A nanobody against a TseB-like protein, swap by swap

The target was a Virgibacillus protein containing a cell wall elongation regulator TseB-like domain. The site comprised a set of its beta strands and the loop at the end of the chain.

Target sequence: MYHDIQTSKTTGFSYTKNKVLHETELQEVDSISRFQGKTEYHVVRGSTKKGEDKFVFVPIDKESEKLTIIDASKMISKKNIMEQWKQQCNNCELVEIIPAMVKDKPLWELTYKDSSGRYIFDYLSIYDGTRYEQFRLKSMFN

Starting binder, a 114-residue nanobody: QVQLVESGGGLVQAGGSLRLSCAASGSIGNILAMGWYRQAPGKQRELVAAILPSGRTLYADSVKGRFTLSRDNAKNTVYLQMNSLKPEDTAVYYCNVMTDKDYWGQGTQVTVSS

Folding the sequences together gives this model.
């Protein structure tokens, strides 16, 4: 009971790890994160026997679907996304940068508060960081 | 235009639960967000929880882990399950639907007694 409550943030990660190690070329799993869009995904970062870093998007809240596998070498890095953002956003507060999947597109979700108090959700191509979509949400109204 | 019908507010003791609902109808157009804001006397109307078209949810830090926002897409209805309520959660709660502009419900009072 207590153990189940403590694993709610990582519910299903053991299953996802086993699935990826069994069904892909990954030899090691370095991390798993969750992205809750219309479909829930576990996003696995790992490496192959040859040392190639991969990201694997595992759909969770649907019936078995094919996995999306991306070579990390073909992606814009989280660091580069953050550096580009810092150059363009004055007096902003970063919330997070996580891998995302929207309408079958692998993306970075960049979430931040801008200087006017809005939450900004930038969905950027995982490959080159070009903007696919942006949503803005005011945190306060008068 | 958009009409919002809210329900579920009331008086509850600290530690209790309430469930708010908000049904959106009318010429809704392209929804950019749905969710809940709240306003205590003398304060600004602040975000509580919102859901984006991607399905991504955002929660205010003060309610994370206690409140859960969900949406029934077929009915254009959002629900806010509020658990472990605290006196600090006392406010008028407003449903919001954002398109090219913001639409608001009439507000429902939530009062949490100690």
């Amino acid at each position: 009971m207590y153990h189940d409550i403590q694993t709610s943030k990582t519910t299903g990660f053991s299953y996802t790890k086993n699935k990826v190690l069994h069904e892909t070329e990954l030899q090691e799993v370095d991390s798993i994160s969750r992205f809750q869009g219309k479909t829930e995904y576990h996003v696995v970062r790992g490496s192959t026997k040859k040392g190639e870093d991969k990201f694997v998007f595992v759909p969770i809240d649907k019936e078995s679907e094919k996995l999306t596998i991306i070579d990390a070498s073909k992606m814009i890095s989280k660091k580069n996304i953050m550096e580009q953002w810092k150059q363009q956003c004055n007096n902003c507060e970063l919330v997070e940068i996580i891998p995302a999947m929207v309408k079958d597109k692998p993306l970075w979700e960049l979430t931040y508060k801008d200087s006017s108090g809005r939450y900004i959700f930038d969905y950027l191509s995982i490959y080159d960081g070009t903007r696919y979509e942006q949503f803005r949400l005011k945190s306060m109204f008068n | 235009q958009v009409q919002l019908v809210e329900s579920g507010g009331g008086l509850v003791q600290a530690g209790g639960s309430l469930r708010l609902s908000c049904a959106a109808s009318g010429s809704i157009g392209n929804i950019l967000a749905m969710g809940w804001y709240r306003q205590a006397p003398g304060k600004q109307r602040e975000l509580v929880a919102a859901i984006l078209p991607s399905g991504r949810t955002l929660y205010a830090d003060s309610v994370k882990g206690r409140f859960t926002l969900s949406r029934d897409n077929a009915k254009n209805t959002v629900y806010l399950q509020m658990n472990s309520l605290k006196p600090e959660d006392t406010a008028v709660y407003y449903c919001n639907v954002m398109t090219d502009k913001d639409y608001w419900g009439q507000g429902t009072q939530v009062t949490v007694s100690s």

All structures and binding outcomes here were predicted, not measured. Residues are numbered sequentially along each chain, not by an antibody scheme.

At the start, the binder's framework residues Tyr37, Arg45, Glu46, Leu47 and Trp104 held the target's loop from Lys138 to Phe141. In CDR2, the second of the binder's three variable loops, Leu52 lay against target Phe121, Leu58 against target Tyr119, and Arg56 formed a salt bridge with target Glu96. Each trial applied script-chosen swaps to the reference, meaning the best design so far.

Trial 1 put tyrosine in place of Pro53 and glutamate in place of Leu58. By the model's reckoning, the variant was a far weaker binder than the reference. Pro53 had lacked a steady partner, whereas Leu58 had covered target Tyr119. Putting a charge against that ring may have been costly, but the variant could not be placed reliably, and neither swap was tested alone.

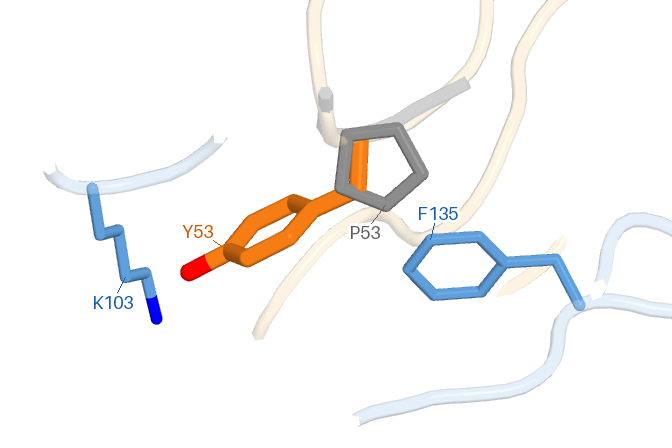
Tyrosine in place of Pro53, overlaid on the earlier pose, with the old side chain gray, the new one orange and target Lys103 and Phe135 blue. Dashes in these pictures mark polar contacts in a single prediction; the text counts only contacts that most of the models share.

In trial 2, asparagine in place of Leu52 made the nanobody bind far worse in the prediction. Leucine had rested on target Phe121, and with asparagine no dependable pose emerged. The side chains are similar in size, suggesting that an amide was a poor substitute for methyl groups beside this ring.

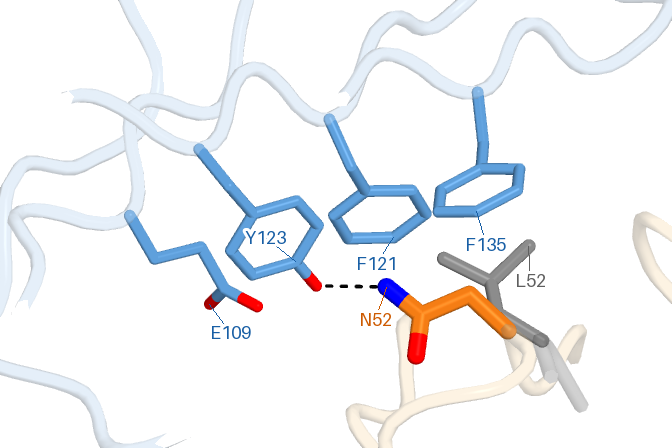
Asparagine in place of Leu52, near target Glu109, Phe121, Tyr123 and Phe135.

Trial 3 introduced tryptophan in place of both Leu52 and Ser54, and valine in place of Pro53. For predicted binding, this was very harmful. Of the old residues, only Leu52 had a steady contact, with target Phe121. The large rings may have crowded CDR2, though the pose was too uncertain to tell.

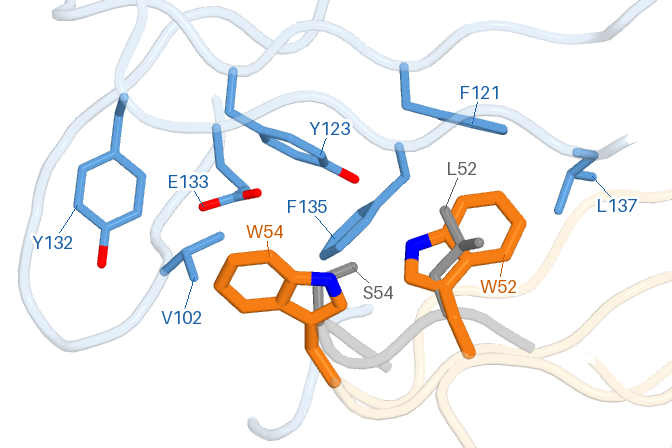
Tryptophan in place of Ser54 and Leu52, with target residues including Phe121, Tyr123 and Phe135.

In trial 4, aspartate in place of Ser54 made modelled binding weaker. Serine had no regular partner, and aspartate only grazed target Lys38. The binder shifted, bringing its Arg56 to target Val102, Glu133 and Phe135 while its Leu52 left target Phe121. That lost packing plausibly outweighed the gains.

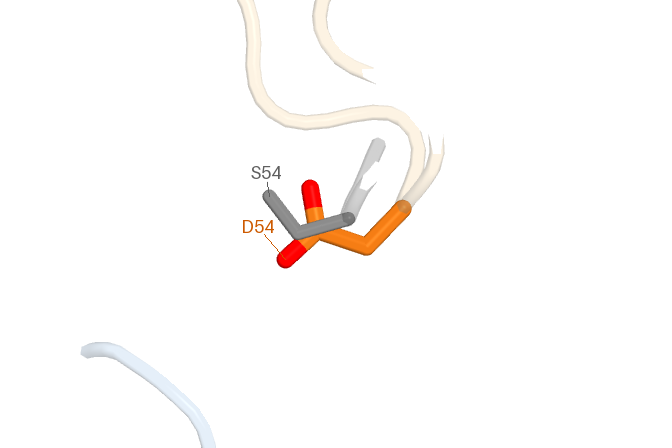
Aspartate in place of Ser54, with the old binder overlaid on the new pose.

Trial 5 combined tyrosine in place of Leu52, valine in place of Pro53 and glutamate in place of Asp102. Predicted affinity declined steeply from the reference. Again, only the leucine had been in steady contact, with target Phe121. Tyrosine may have been too bulky there, but no trustworthy pose was available to show it.

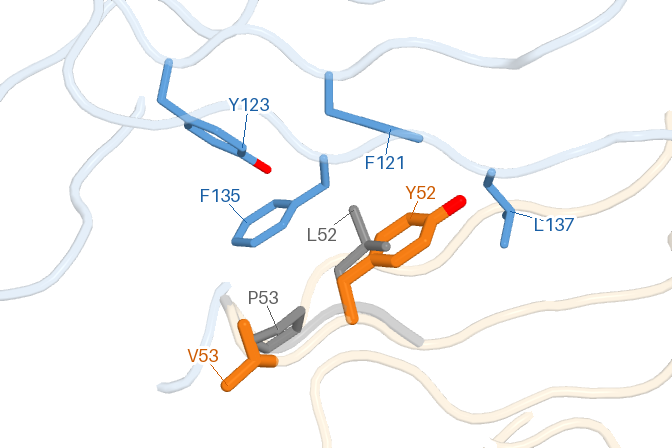
Valine in place of Pro53 and tyrosine in place of Leu52, overlaid on the earlier pose near target Phe121, Tyr123, Phe135 and Leu137.

Trial 6 put aspartate in place of Leu52 and glycine in place of Asp102. The model judged this a much weaker binder and could not settle on its placement. Asp102 had no steady contact to lose, so suspicion fell on exchanging leucine's packing on target Phe121 for a charge, which is costly to bury.

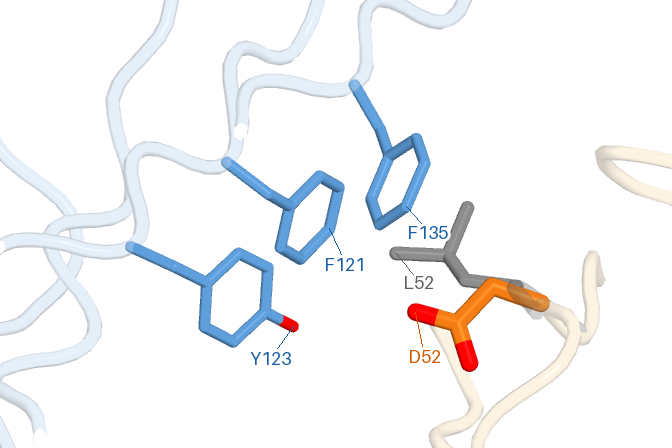
Aspartate in place of Leu52, overlaid on the earlier pose near target Phe121, Tyr123 and Phe135.

In trial 7, threonine in place of Leu32 and arginine in place of Pro53 were predicted to make the nanobody bind better. Neither old residue had engaged the target consistently. In a shifted pose, both new ones met target Phe135, Arg53 formed a salt bridge with target Glu133, and binder Ser54 reached target Tyr123. Arginine can lay its long stem against a ring while its tip pairs with an acid, although the credit here belonged to both swaps together. This variant became the reference.

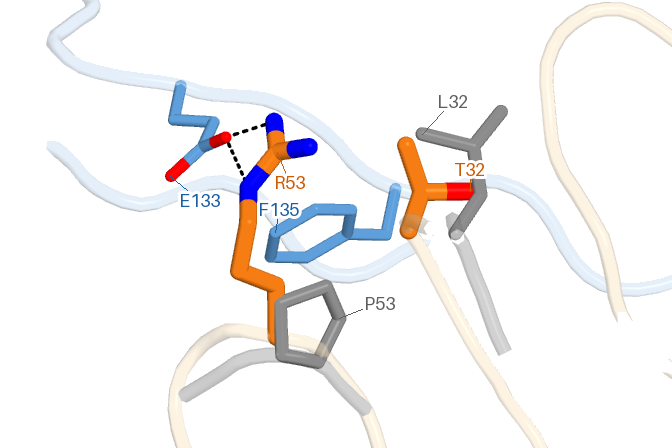
Arginine in place of Pro53 and threonine in place of Leu32, with target Glu133 and Phe135.

Trial 8, leucine in place of Gly55, was very harmful to computed binding. Glycine had only brushed target Gln36, Gly37 and Lys38. Leucine pressed against the latter two, but binder Ser54 lost its backbone hydrogen bond to target Lys38, and binder Gln44 left target Met140. The loop may have needed glycine's smallness or backbone freedom.

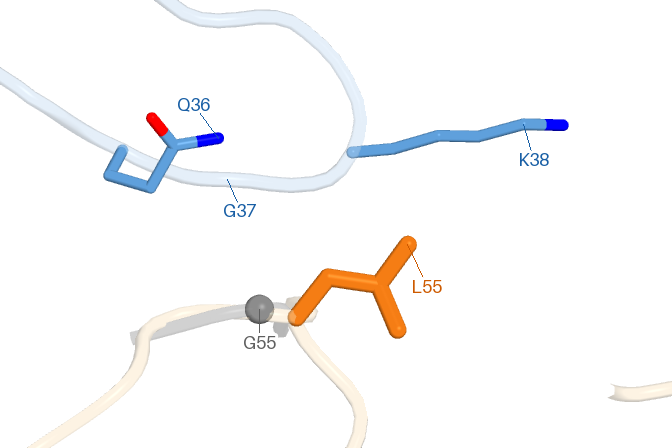
Leucine in place of Gly55, beside target Gln36, Gly37 and Lys38.

In trial 9, lysine in place of Arg53 and asparagine in place of Arg56 made predicted binding far weaker. Lysine preserved the contacts with target Glu133 and Phe135. In the reference, Arg56 had formed salt bridges with target Glu96 and Glu109 and touched Phe121, whereas asparagine only hydrogen-bonded to Glu109. The pose also moved, parting binder Leu52 from target Phe135. The visible losses pointed toward position 56, without clearing the lysine.

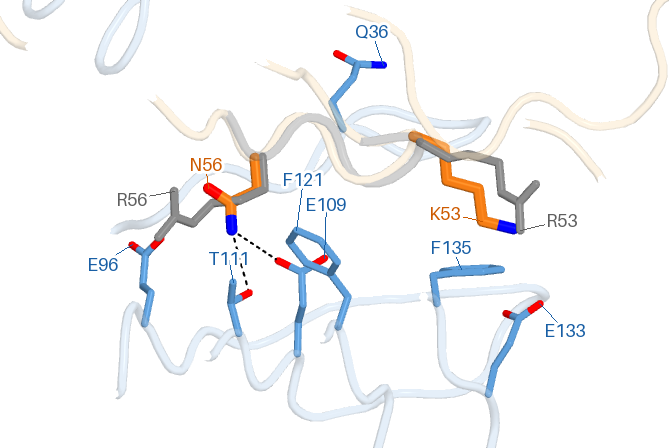
Asparagine in place of Arg56 and lysine in place of Arg53, overlaid in the new pose near target Glu96, Glu109, Glu133 and Phe135.

Trial 10 brought valine in place of Thr32, proline in place of Leu52 and isoleucine in place of Arg53. Expected affinity fell far below the reference. Valine still met target Phe135, while proline kept Phe121 but lost Phe135. Isoleucine reached target Tyr123, giving up Phe135 and the Glu133 salt bridge. As the pose shifted, binder Ser54 lost its hydrogen bonds to target Lys38 and Tyr123, and new contacts elsewhere apparently did not compensate.

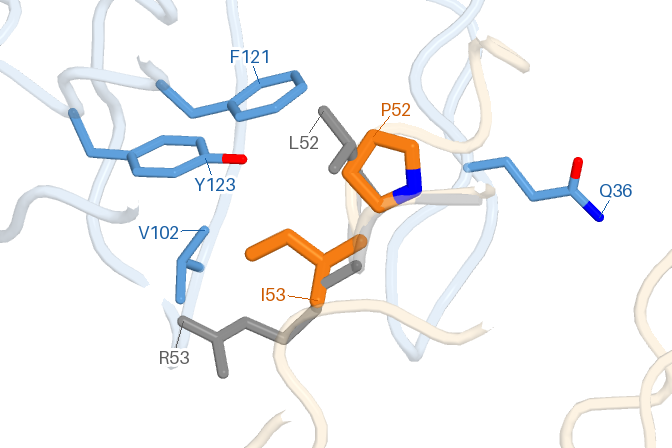
Isoleucine in place of Arg53 and proline in place of Leu52, overlaid in the new pose near target Gln36, Val102, Phe121 and Tyr123.

Trial 11 put isoleucine in place of Thr32, threonine in place of Leu52 and valine in place of Arg56. By the model's reckoning, this was a stronger binder. The pose moved, and Ile32 spanned target Phe121 as well as Phe135. Thr52 left target Phe135 but kept Phe121 and hydrogen-bonded to Glu109, as suits a side chain bearing both a methyl and a hydroxyl. Val56 simply leaned on target Glu96, so Arg56's salt bridges were dispensable in this combination. All three swaps were carried forward.

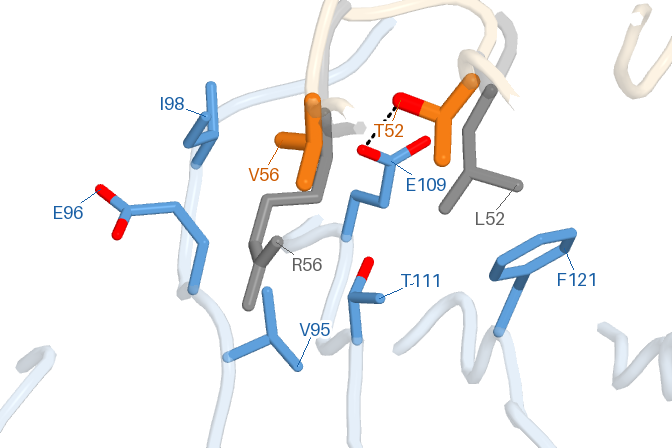
Valine in place of Arg56 and threonine in place of Leu52, overlaid in the new pose near target Glu96, Glu109, Thr111 and Phe121.

In trial 12, histidine in place of Ile31, valine in place of Tyr59 and tryptophan in place of Asp102 made the nanobody bind worse in the model. Histidine met target Gln36 more fully, but position 59 lost its backbone hydrogen bond to target Tyr119. Tryptophan traded a salt bridge with target Lys138 for packing against Leu137 and Phe141, and binder Arg53 lost its bridge to target Glu133. The added packing seemingly did not repay these polar losses.

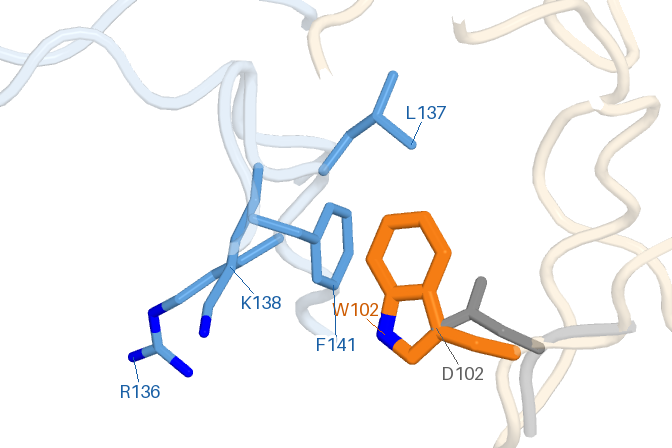
Tryptophan in place of Asp102, with target Arg136, Leu137, Lys138 and Phe141.

Trial 13 used serine in place of Thr52, aspartate in place of Val56 and asparagine in place of Leu58. For predicted binding, the set was severely harmful, leaving no credible pose. Leu58 had covered target Val95, Thr111, Tyr119 and Phe121. All three swaps removed nonpolar surface, and aspartate may also have repelled target Glu96.

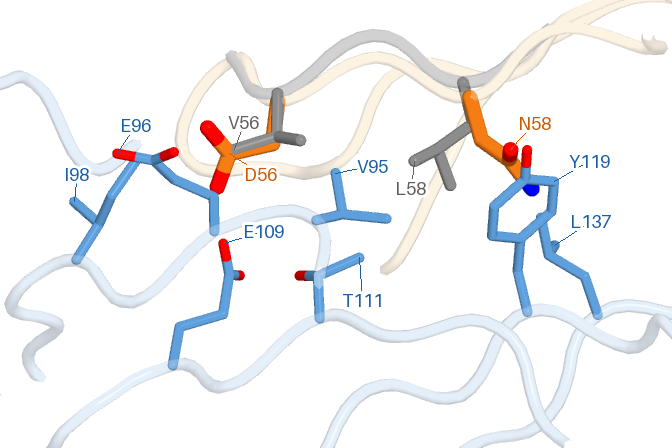
Asparagine in place of Leu58 and aspartate in place of Val56, overlaid on the earlier pose near target Val95, Glu96, Thr111 and Tyr119.

In trial 14, isoleucine in place of Thr52 made computed binding stronger. The hydrogen bond to target Glu109 disappeared, but isoleucine fitted against Glu109, Thr111 and Phe121. Elsewhere, binder Met98 gained target Leu137 while binder Ala33 left Phe121. Isoleucine branches like threonine but offers more hydrocarbon, which appeared to be worth more than the bond. The swap joined the reference.

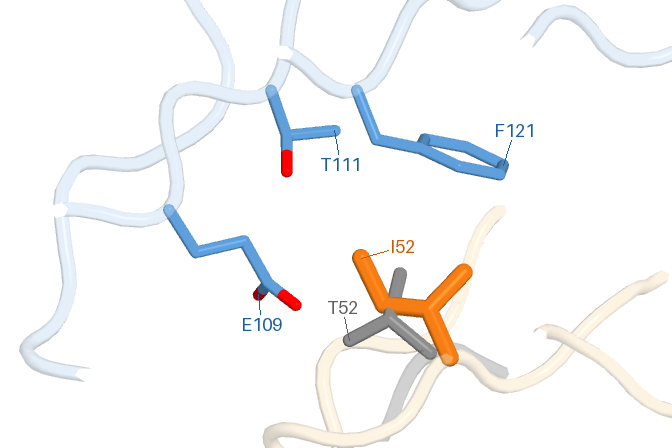
Isoleucine in place of Thr52, with target Glu109, Thr111 and Phe121.

Trial 15 put valine in place of Ile32, tryptophan in place of Leu58 and proline in place of Tyr59. Modelled affinity dropped sharply from the reference. Valine retained target Phe121 and Phe135, and tryptophan exchanged target Val95 for Leu137. Proline, which has no backbone amide hydrogen, lost the bond to target Tyr119, and binder Ile52 left target Thr111. Extra bulk and a constrained backbone may both have contributed.

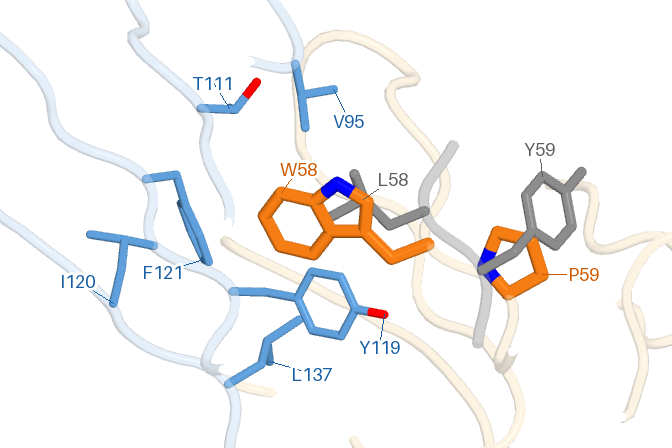
Tryptophan in place of Leu58 and proline in place of Tyr59, near target Val95, Thr111, Tyr119, Phe121 and Leu137.

Trial 16 tested phenylalanine in place of Ile52, and the model rated it a far weaker binder. The ring kept target Thr111 and Phe121 but lost Glu109. Binder Leu58 also left target Thr111, binder Tyr59 lost its bond to target Tyr119, and binder Tyr37 stopped packing against target Lys138. The ring was probably too large to fit without disturbing the wider interface.

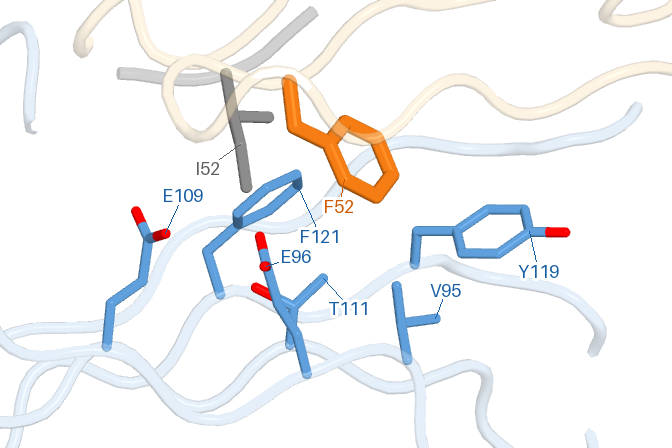
Phenylalanine in place of Ile52, near target Glu109, Thr111, Tyr119 and Phe121.

The best design was that of trial 14, carrying Ile32, Ile52, Arg53 and Val56. It was predicted to bind far better than the start, with a confidently modelled interface.

Final sequence: QVQLVESGGGLVQAGGSLRLSCAASGSIGNIIAMGWYRQAPGKQRELVAAIIRSGVTLYADSVKGRFTLSRDNAKNTVYLQMNSLKPEDTAVYYCNVMTDKDYWGQGTQVTVSS

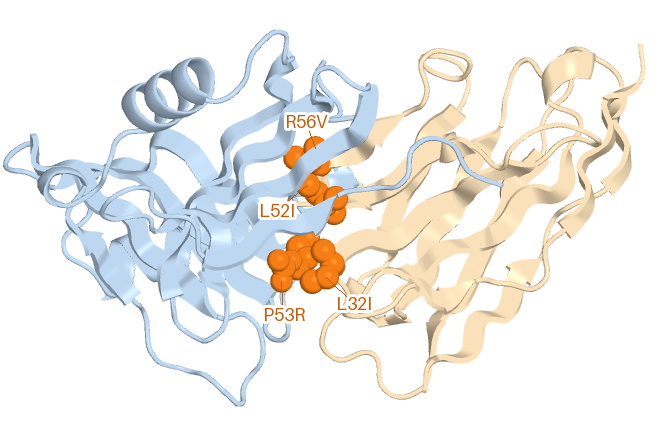
The whole final complex, with the target pale blue, the binder pale orange and side chains that differ from the start as orange spheres.

Against this target, the predictions favored a binder that held the terminal loop with its framework and covered the strands with medium-sized nonpolar side chains. The framework grip, never itself edited, included backbone hydrogen bonds from Arg45 and Leu47 to target Phe141 and Ser139, with binder Tyr37 and Trp104 also against Phe141. On the strands, the clearest preference was for a branched aliphatic residue at binder position 52, where isoleucine beat both threonine and phenylalanine beside target Phe121.

With support only from combined swaps, the predictions also favored binder Ile32 across target Phe121 and Phe135, Arg53 paired with target Glu133, Val56 against target Glu96, and Leu58 and the Tyr59 backbone on target Tyr119. They argued against a ring or an amide at binder position 52, aspartate at 54, bulk at Gly55 and, less certainly, polar residues at 58.